Researcher: The target is ribosome maturation factor RimM from Weissella.

Target sequence: MSLFKVGKIVNTHGIRGEVRVIPITDFPEERFQVGEQLVVDGKTPTTVTIKTVRPHKQFILLSFEDMQDINLVEQFKGHDLLVDETEVAELDSEDEYYYHDIVGLEVIDQATQASLGKVSEIMELPANDVWVVKKKGADDLLLPNIKQVVLAVDLDAGKVFVNQLEEI

Starting minibinder: GFKNLKEVREALASATPEEAIEVLEEAREQLRGMPELAEFVSMLIEKAKKRVREGTFTRKFRNFLIRMVTFILPKEMPNN

Predicted complex (target, then binder):
């Protein structure tokens, strides 16, 4: 069983078992569908089936079958939503990437073709993720994962091409 | 504290370099219930402190701070 992170539950929403989810995908409406089975990580991983899906600000609100009560889902706060690799639907988008595929990639400035370092971690934040890029002898670079900044990911070459927000 | 992101942006736009650090520190305190966001703001604070020490806190760097908070912070600031 190979599990891939597709989102993070950051809080409950209301009292009827909805949770606020930050998606780790550019196409959350294709990833999060009614009837899809996911796993909530934790000490005892819990398999859940999506019952409702709706957008809410930068979040996706999910509820799960047989868990329409805040008391059943409050324990999920702060945990990751995962999908089994064997049940991952193929998505027809080149922009969808898993966390483990991104950490370690070499970051290339599109304009100069210079290496800016490697992605060392992804900060999973409510509005947008921030990729932290480290290079020996340089300050850490903070890159919002938005189309204006992260231009292309080439997993075969182990590279990501970016347009830095100007810090100068 | 700040009510919303617009107030944070306006405060950054009118701040001296040292005041910008104070604005970010106040925003971080409001975000302490969201530790990942607070950590992000801490990284901005450290960049700003370095720029003040080096005398390189430019208009372009101020715009960078404003864009980063715009893309990352919540529209409504927490009521901690």
């Amino acid at each position: 069983m190979s599990l891939f992170k597709v989102g993070k539950i950051v809080n409950t929403h209301g009292i009827r078992g909805e949770v606020r989810v930050i998606p780790i995908t550019d196409f959350p409406e294709e990833r999060f569908q009614v009837g899809e089975q996911l796993v909530v990580d934790g000490k005892t991983p819990t398999t859940v089936t999506i019952k409702t899906v709706r957008p809410h600000k930068q979040f996706i609100l999910l509820s799960f079958e047989d868990m329409q009560d805040i008391n059943l889902v409050e324990q999920f706060k702060g945990h990751d939503l995962l999908v089994d690799e064997t049940e991952v639907a193929e998505l027809d988008s080149e922009d969808e990437y898993y966390y483990h595929d991104i950490v370690g990639l070499e970051v290339i400035d599109q304009a100069t073709q210079a290496s800016l370092g490697k992605v060392s971690e992804i900060m999973e934040l409510p509005a947008n993720d921030v990729w932290v890029v480290k290079k020996k002898g340089a300050d850490d670079l903070l890159l919002p994962n938005i189309k204006q900044v992260v231009l292309a990911v080439d997993l075969d070459a182990g590279k990501v091409f970016v347009n830095q927000l100007e810090e100068i | 504290g700040f009510k919303n992101l617009k107030e944070v942006r306006e405060a950054l736009a009118s701040a001296t370099p040292e005041e910008a650090i104070e604005v970010l520190e106040e925003a971080r305190e409001q975000l302490r219930g969201m530790p990942e966001l607070a950590e992000f703001v801490s990284m901005l604070i450290e960049k700003a402190k370095k720029r003040v020490r080096e005398g390189t806190f430019t208009r372009k760097f101020r715009n960078f701070l404003i864009r980063m908070v715009t893309f990352i912070l919540p529209k409504e600031m927490p009521n901690n």

Modeller: Every structure and binding outcome here is computed, not measured.

Researcher: The binder's Leu37, in helix 3, rests against target Leu125 and Pro126. What happens to binding with Leu37Ile?

Modeller: It likely goes down, so the start remains the working design. No reliable pose emerges; isoleucine's branching near the backbone may fit poorly here.

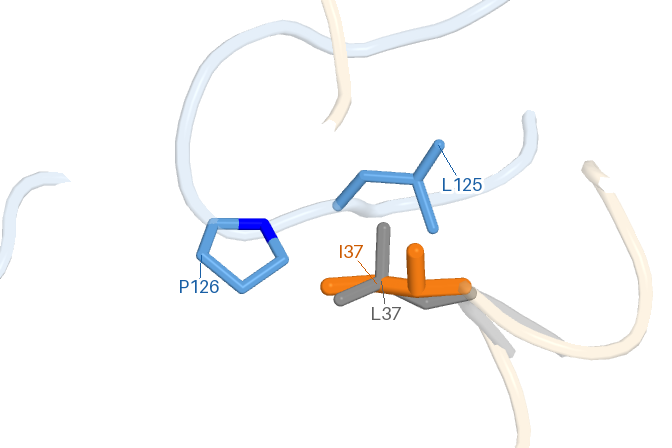
Leu37Ile, old side chain gray and new orange, with target Leu125 and Pro126 in blue. Dashes in these pictures mark polar contacts in a single prediction; the discussion ignores those that don't recur across predictions.

Researcher: Loop residue Thr58 grazes target Ile168, and Met68 in helix 4 contacts target Leu142 and Pro144. Is Thr58Glu with Met68Leu tighter, looser or the same?

Modeller: About the same in prediction, so neither is kept. Glu58 makes no lasting contact, and Leu68 trades target Leu142 for Leu165, perhaps an even hydrophobic exchange.

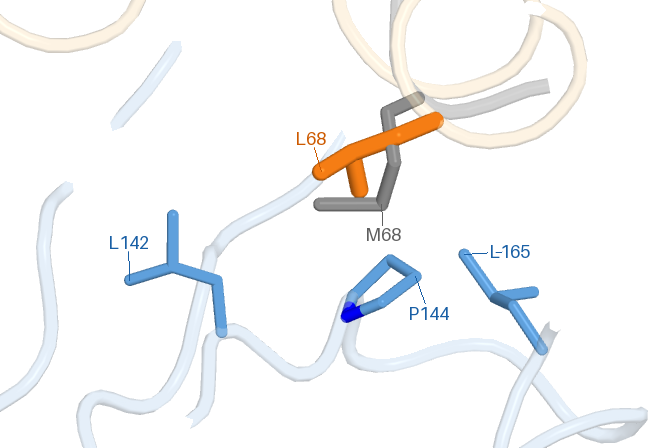
Met68Leu with target Leu142, Pro144 and Leu165.

Researcher: Phe71 in helix 4 touches target Ile146 and Leu165, and its backbone hydrogen-bonds to target Asn128. Does Phe71Glu gain or lose affinity?

Modeller: It gains a great deal of predicted affinity and becomes the working design. Glu71 keeps the Asn128 bond and Ile146 contact but leaves Leu165. These contacts don't explain the gain.

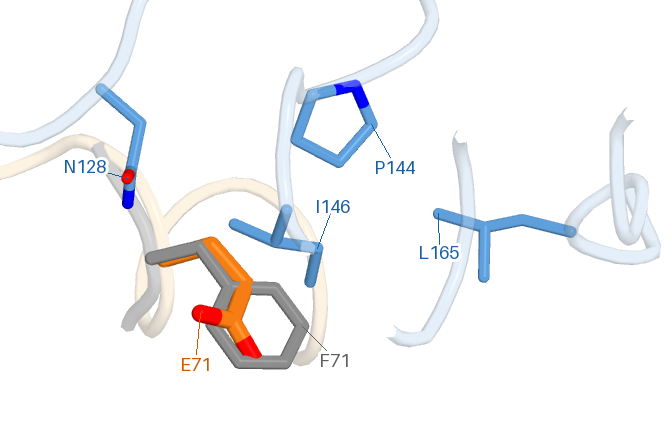
Phe71Glu with target Asn128, Pro144, Ile146 and Leu165.

Researcher: Arg51 in helix 3 forms a salt bridge with target Glu167. What happens with Arg51Met plus Glu71Asp, which shortens the side chain touching target Ile146?

Modeller: Binding likely falls sharply, and no dependable pose is found. Losing the bridge, the longer reach or both could be responsible.

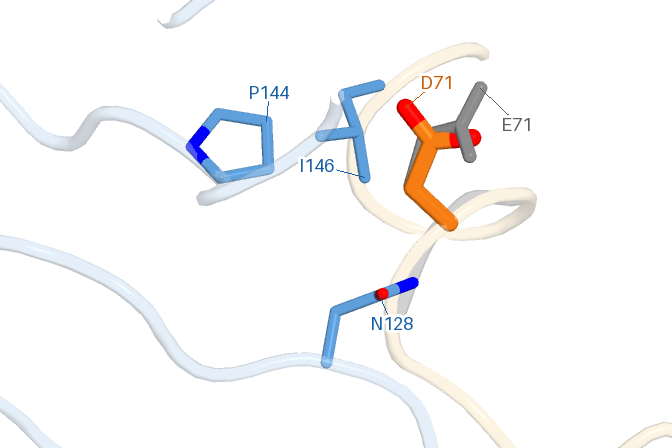
Glu71Asp with target Asn128, Pro144 and Ile146.

Researcher: Lys47 in helix 3 bonds to the target's Asp140 backbone, touches Leu142 and pairs with Glu167. Phe64 in helix 4 lies against target Leu165 and Glu167. Your verdict on Lys47Arg with Phe64Lys?

Modeller: Much looser, by prediction, with no trustworthy pose. Putting a charge where a ring packed may be costly, though the bulkier arginine could contribute.

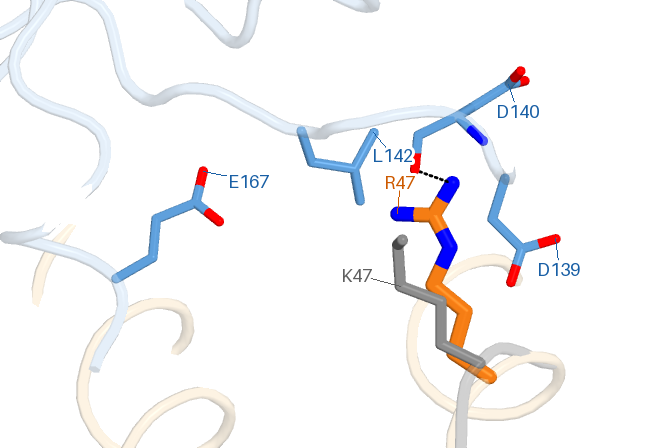
Lys47Arg with target Asp139, Asp140, Leu142 and Glu167.

Researcher: Does Leu37Phe, enlarging the residue on target Leu125 and Pro126, gain or lose affinity?

Modeller: It loses predicted affinity, although the ring touches the same two residues. Since isoleucine also does worse, this target loop seems to prefer leucine's shape.

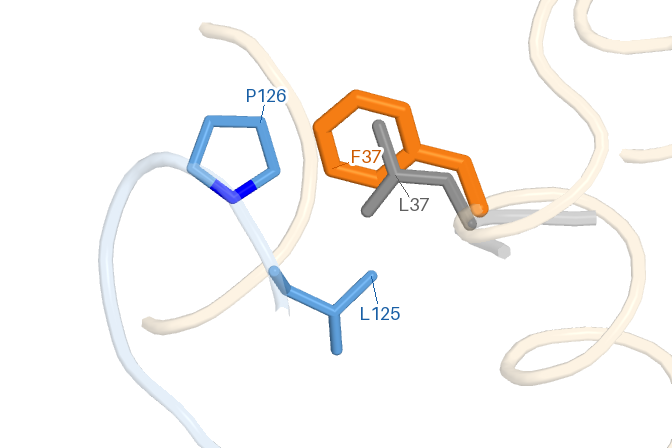
Leu37Phe with target Leu125 and Pro126.

Researcher: In helix 3, Glu36 skims target Met123, Glu124 and Leu125, while Met43 contacts target Met123, Val132 and Leu142. Glu71 meets target Asn128 and Ile146. What happens with Glu36Gly, Met43Leu and Glu71Tyr together?

Modeller: Binding likely goes up, and this candidate becomes the working design. Gly36 stays peripheral, Leu43 keeps Met123 and Leu142, and Tyr71 adds target Pro144 and Leu165. Binder Lys47 and Arg51 gain salt bridges to target Glu166. Better packing or charge pairing may help, but this candidate alone singles out no substitution.

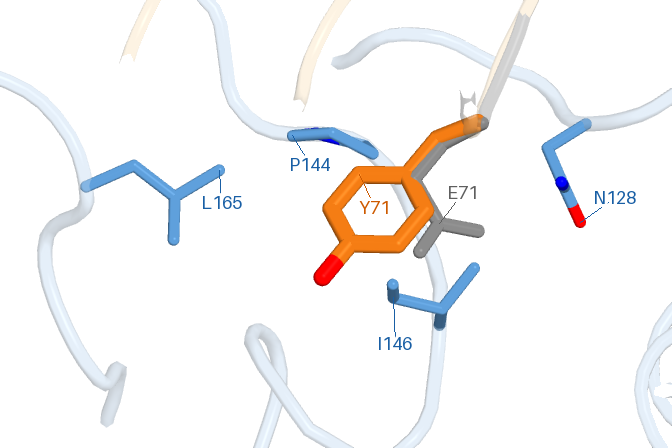
Glu71Tyr with target Asn128, Pro144, Ile146 and Leu165, the old binder overlaid on the new pose.

Researcher: Phe64 now contacts target Leu165 and Glu166. Nearby Arg67 touches target Leu165 and pairs with target Glu30. Is Phe64Leu with Arg67Phe tighter, looser or the same?

Modeller: Looser, as modelled. Leu64 meets target Glu166, Glu167 and Ile168, while Phe67 turns to target Ile146 and Val149. Both leave Leu165, and the Glu30 bridge and the new Glu166 bridges vanish, which may outweigh the added packing.

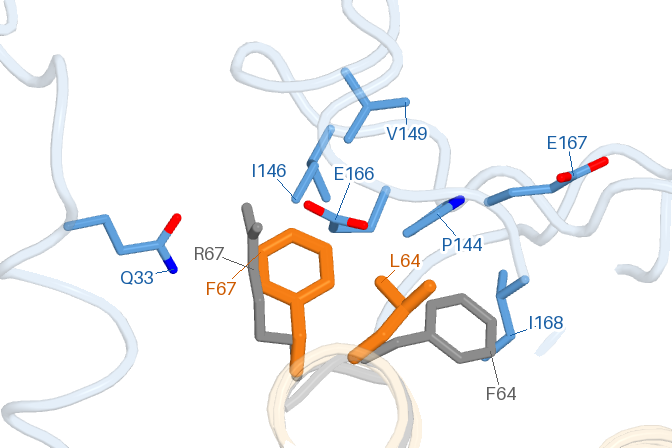
Phe64Leu and Arg67Phe, overlaid on the new pose, with target residues including Ile146, Val149 and Glu166.

Researcher: Does Phe64Trp alone, enlarging the ring against target Leu165 and Glu166, gain or lose affinity?

Modeller: It is predicted to lose affinity. Tryptophan adds target Leu142 and Glu167, but binder Lys47 and Arg51 lose their Glu166 bridges. Extra contact may come at the expense of neighbouring interactions.

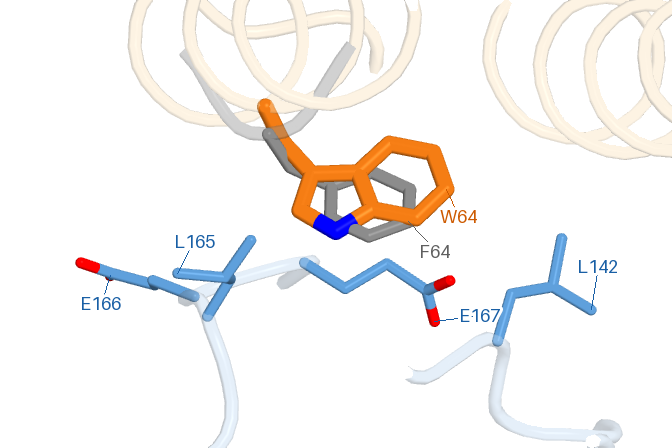
Phe64Trp with target Leu142, Leu165, Glu166 and Glu167.

Researcher: Lys47 engages the target's Asp140 backbone, Leu142 and Glu166, and Phe64 its Leu165 and Glu166. What happens with Lys47Asn plus Phe64Gln?

Modeller: Binding likely drops steeply, with no reliable pose. Neutral amides presumably replace neither lysine's charge and reach nor the ring's hydrophobic face, though the two effects can't be separated.

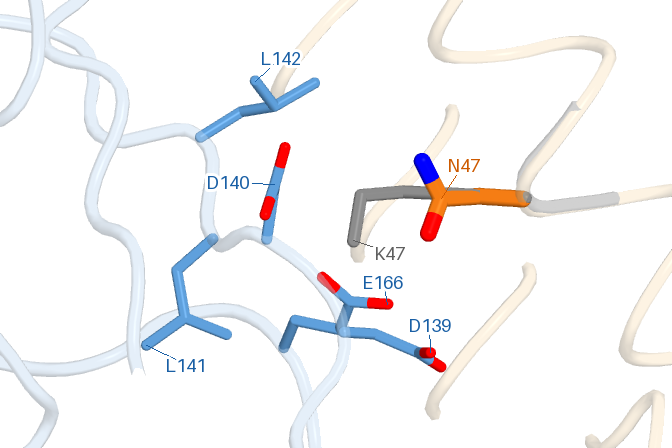
Lys47Asn, laid onto the earlier pose, with target Asp139, Asp140, Leu141, Leu142 and Glu166.

Researcher: Asn63 in helix 4 has no stable target contact. Your verdict on Asn63Gly with Phe64His, changing the ring beside target Leu165 and Glu166?

Modeller: Far looser in prediction. Gly63 also lacks a partner, and His64 only brushes target Glu167. The more polar ring probably packs poorly, and glycine may weaken the helix.

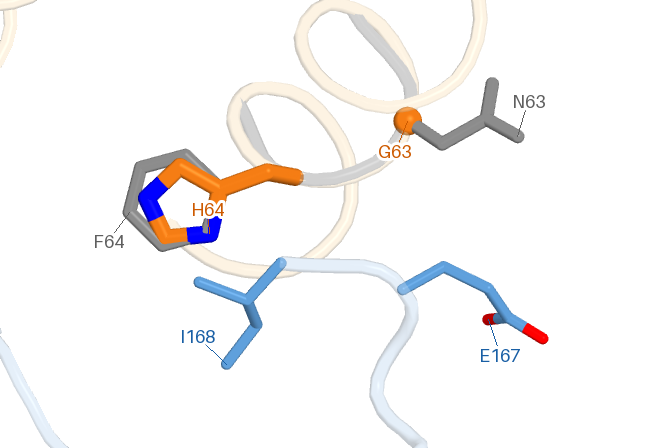
Phe64His and Asn63Gly, overlaid on the new pose, with target Glu167 and Ile168.

Researcher: Does Phe64Pro, at that same Leu165 and Glu166 patch on the target, gain or lose affinity?

Modeller: It loses modelled affinity. The binder shifts, Pro64 settles on target Ile168, and binder Lys47 and Arg51 lose their Glu166 bridges. Proline removes the aromatic face and may distort helix 4.

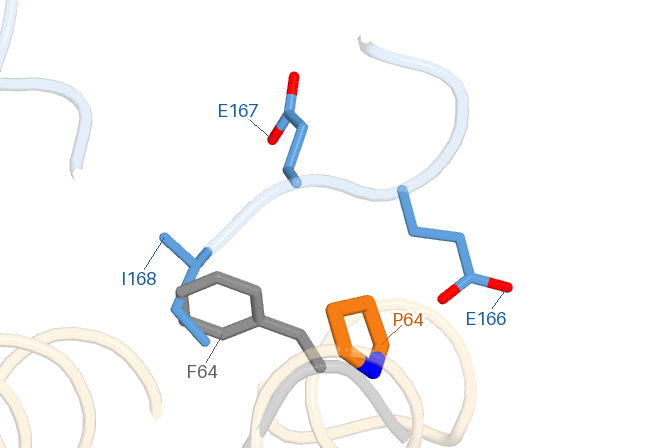
Phe64Pro, overlaid on the new pose, with target Glu166, Glu167 and Ile168.

Researcher: Phe64 and Arg67 share target Leu165 and reach target Glu166 and Glu30, respectively. What happens with Phe64Leu plus Arg67Leu?

Modeller: Binding likely goes down. The pose moves, Leu64 contacts target Glu166 and Ile168, and Leu67 scarcely reaches Leu165 and cannot pair with Glu30. Weaker Leu165 packing and lost salt bridges are plausible causes.

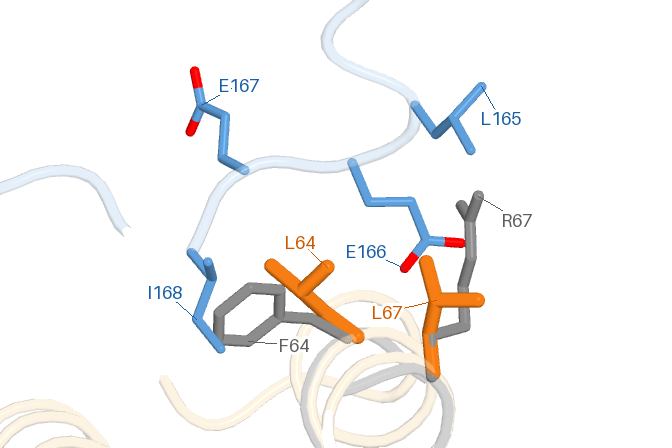
Phe64Leu and Arg67Leu, overlaid on the new pose, with target Leu165 through Ile168.

Researcher: Tyr71 contacts target Pro144, Ile146 and Leu165, with its backbone bonded to Asn128. Is Tyr71Glu tighter, looser or the same?

Modeller: About the same, as computed, so tyrosine stays. Glu71 retains only Asn128 and Ile146, so the ring's extra contacts seem dispensable. The earlier three-substitution gain therefore probably comes from Glu36Gly, Met43Leu or both.

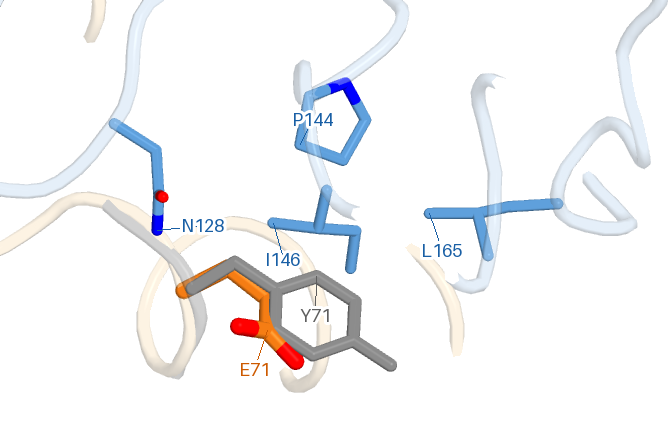
Tyr71Glu with target Asn128, Pro144, Ile146 and Leu165.

Researcher: Lys75, in a binder loop, just grazes target Phe4. Does Lys75Tyr gain or lose affinity?

Modeller: It is expected to lose affinity. Tyr75 finds no steady partner, while binder Lys47 loses target Glu166 and binder Arg51 loses its bond to the target's Glu167 backbone. The effect may be indirect.

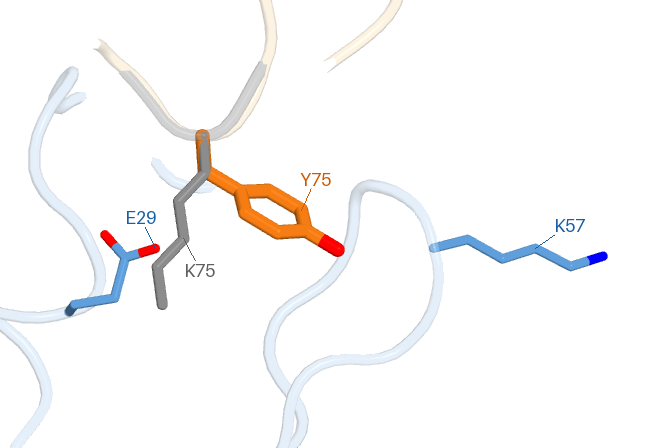
Lys75Tyr, overlaid on the new pose, with target Glu29 and Lys57.

Researcher: Phe40 in helix 3 sits on target Leu125 and Val130, and Tyr71 on target Pro144, Ile146 and Leu165. What happens with Phe40Ile plus Tyr71Ser?

Modeller: Binding likely goes down a long way. Ile40 adds target Met123, but Ser71 keeps only target Pro144 and the Asn128 bond. Binder Leu43 loses Met123, and binder Ile72 loses Asn128 and Val130. Since position 71 can do without a ring, losing Phe40 is suspect, although serine may also be too short.

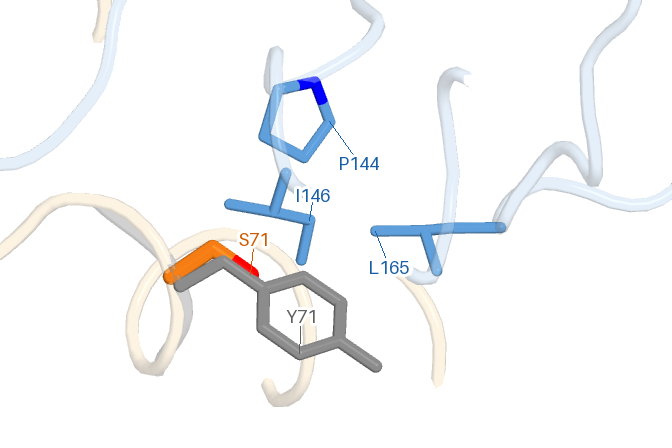
Tyr71Ser, overlaid on the new pose, with target Pro144, Ile146 and Leu165.

Researcher: Glu39 in helix 3 touches target Met123 and lies near target Glu121. Tyr71 still meets target Asn128, Pro144, Ile146 and Leu165. Your verdict on Glu39Arg with Tyr71Glu?

Modeller: Tighter by prediction, and both enter the working design. Arg39 keeps Met123 and forms a salt bridge with Glu121, while Glu71 holds Asn128 and Ile146. Tyr71Glu alone changes little, so the gain probably comes from turning repulsion into attraction at position 39.

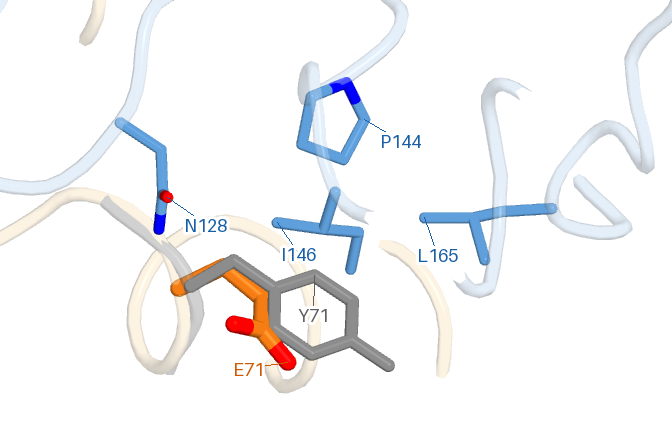
Tyr71Glu with target Asn128, Pro144, Ile146 and Leu165.

Researcher: Which design is best overall?

Modeller: That candidate, which carries Glu36Gly, Glu39Arg, Met43Leu and Phe71Glu relative to the start. It is predicted to bind far better than the start, with a confidently modelled interface.

Its sequence: GFKNLKEVREALASATPEEAIEVLEEAREQLRGMPGLARFVSLLIEKAKKRVREGTFTRKFRNFLIRMVTEILPKEMPNN

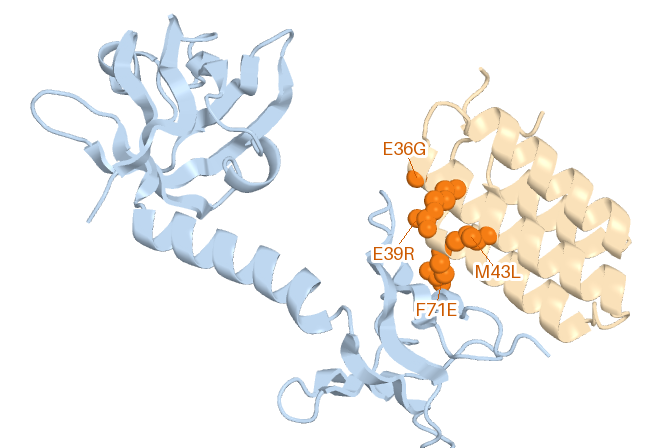
The final complex, target pale blue and binder pale orange, with side chains that differ from the start as orange spheres.

Researcher: What does this target want from a binder?

Modeller: The predictions favor closely fitted hydrophobic side chains on helices 3 and 4. Binder Leu37, Phe40 and Ile72 gather around target Leu125, binder Leu43 and Met68 share target Leu142, and binder Phe64 and Arg67 lie against target Leu165.

They also favor positive charges facing the target's acids: binder Arg39 at Glu121, Lys50 at Asp139, and Lys47, Arg51 and Lys60 at Glu166 and Glu167. Position 71 bonds to target Asn128 through its backbone and accepts glutamate or tyrosine.

They argue against an acid at 39, isoleucine or phenylalanine at 37, tyrosine at 75, and every tested replacement of Phe64. Changing Phe40, Lys47, Arg51 or Arg67, or shortening 71 to aspartate or serine, also looks risky, though that evidence comes only from combined substitutions.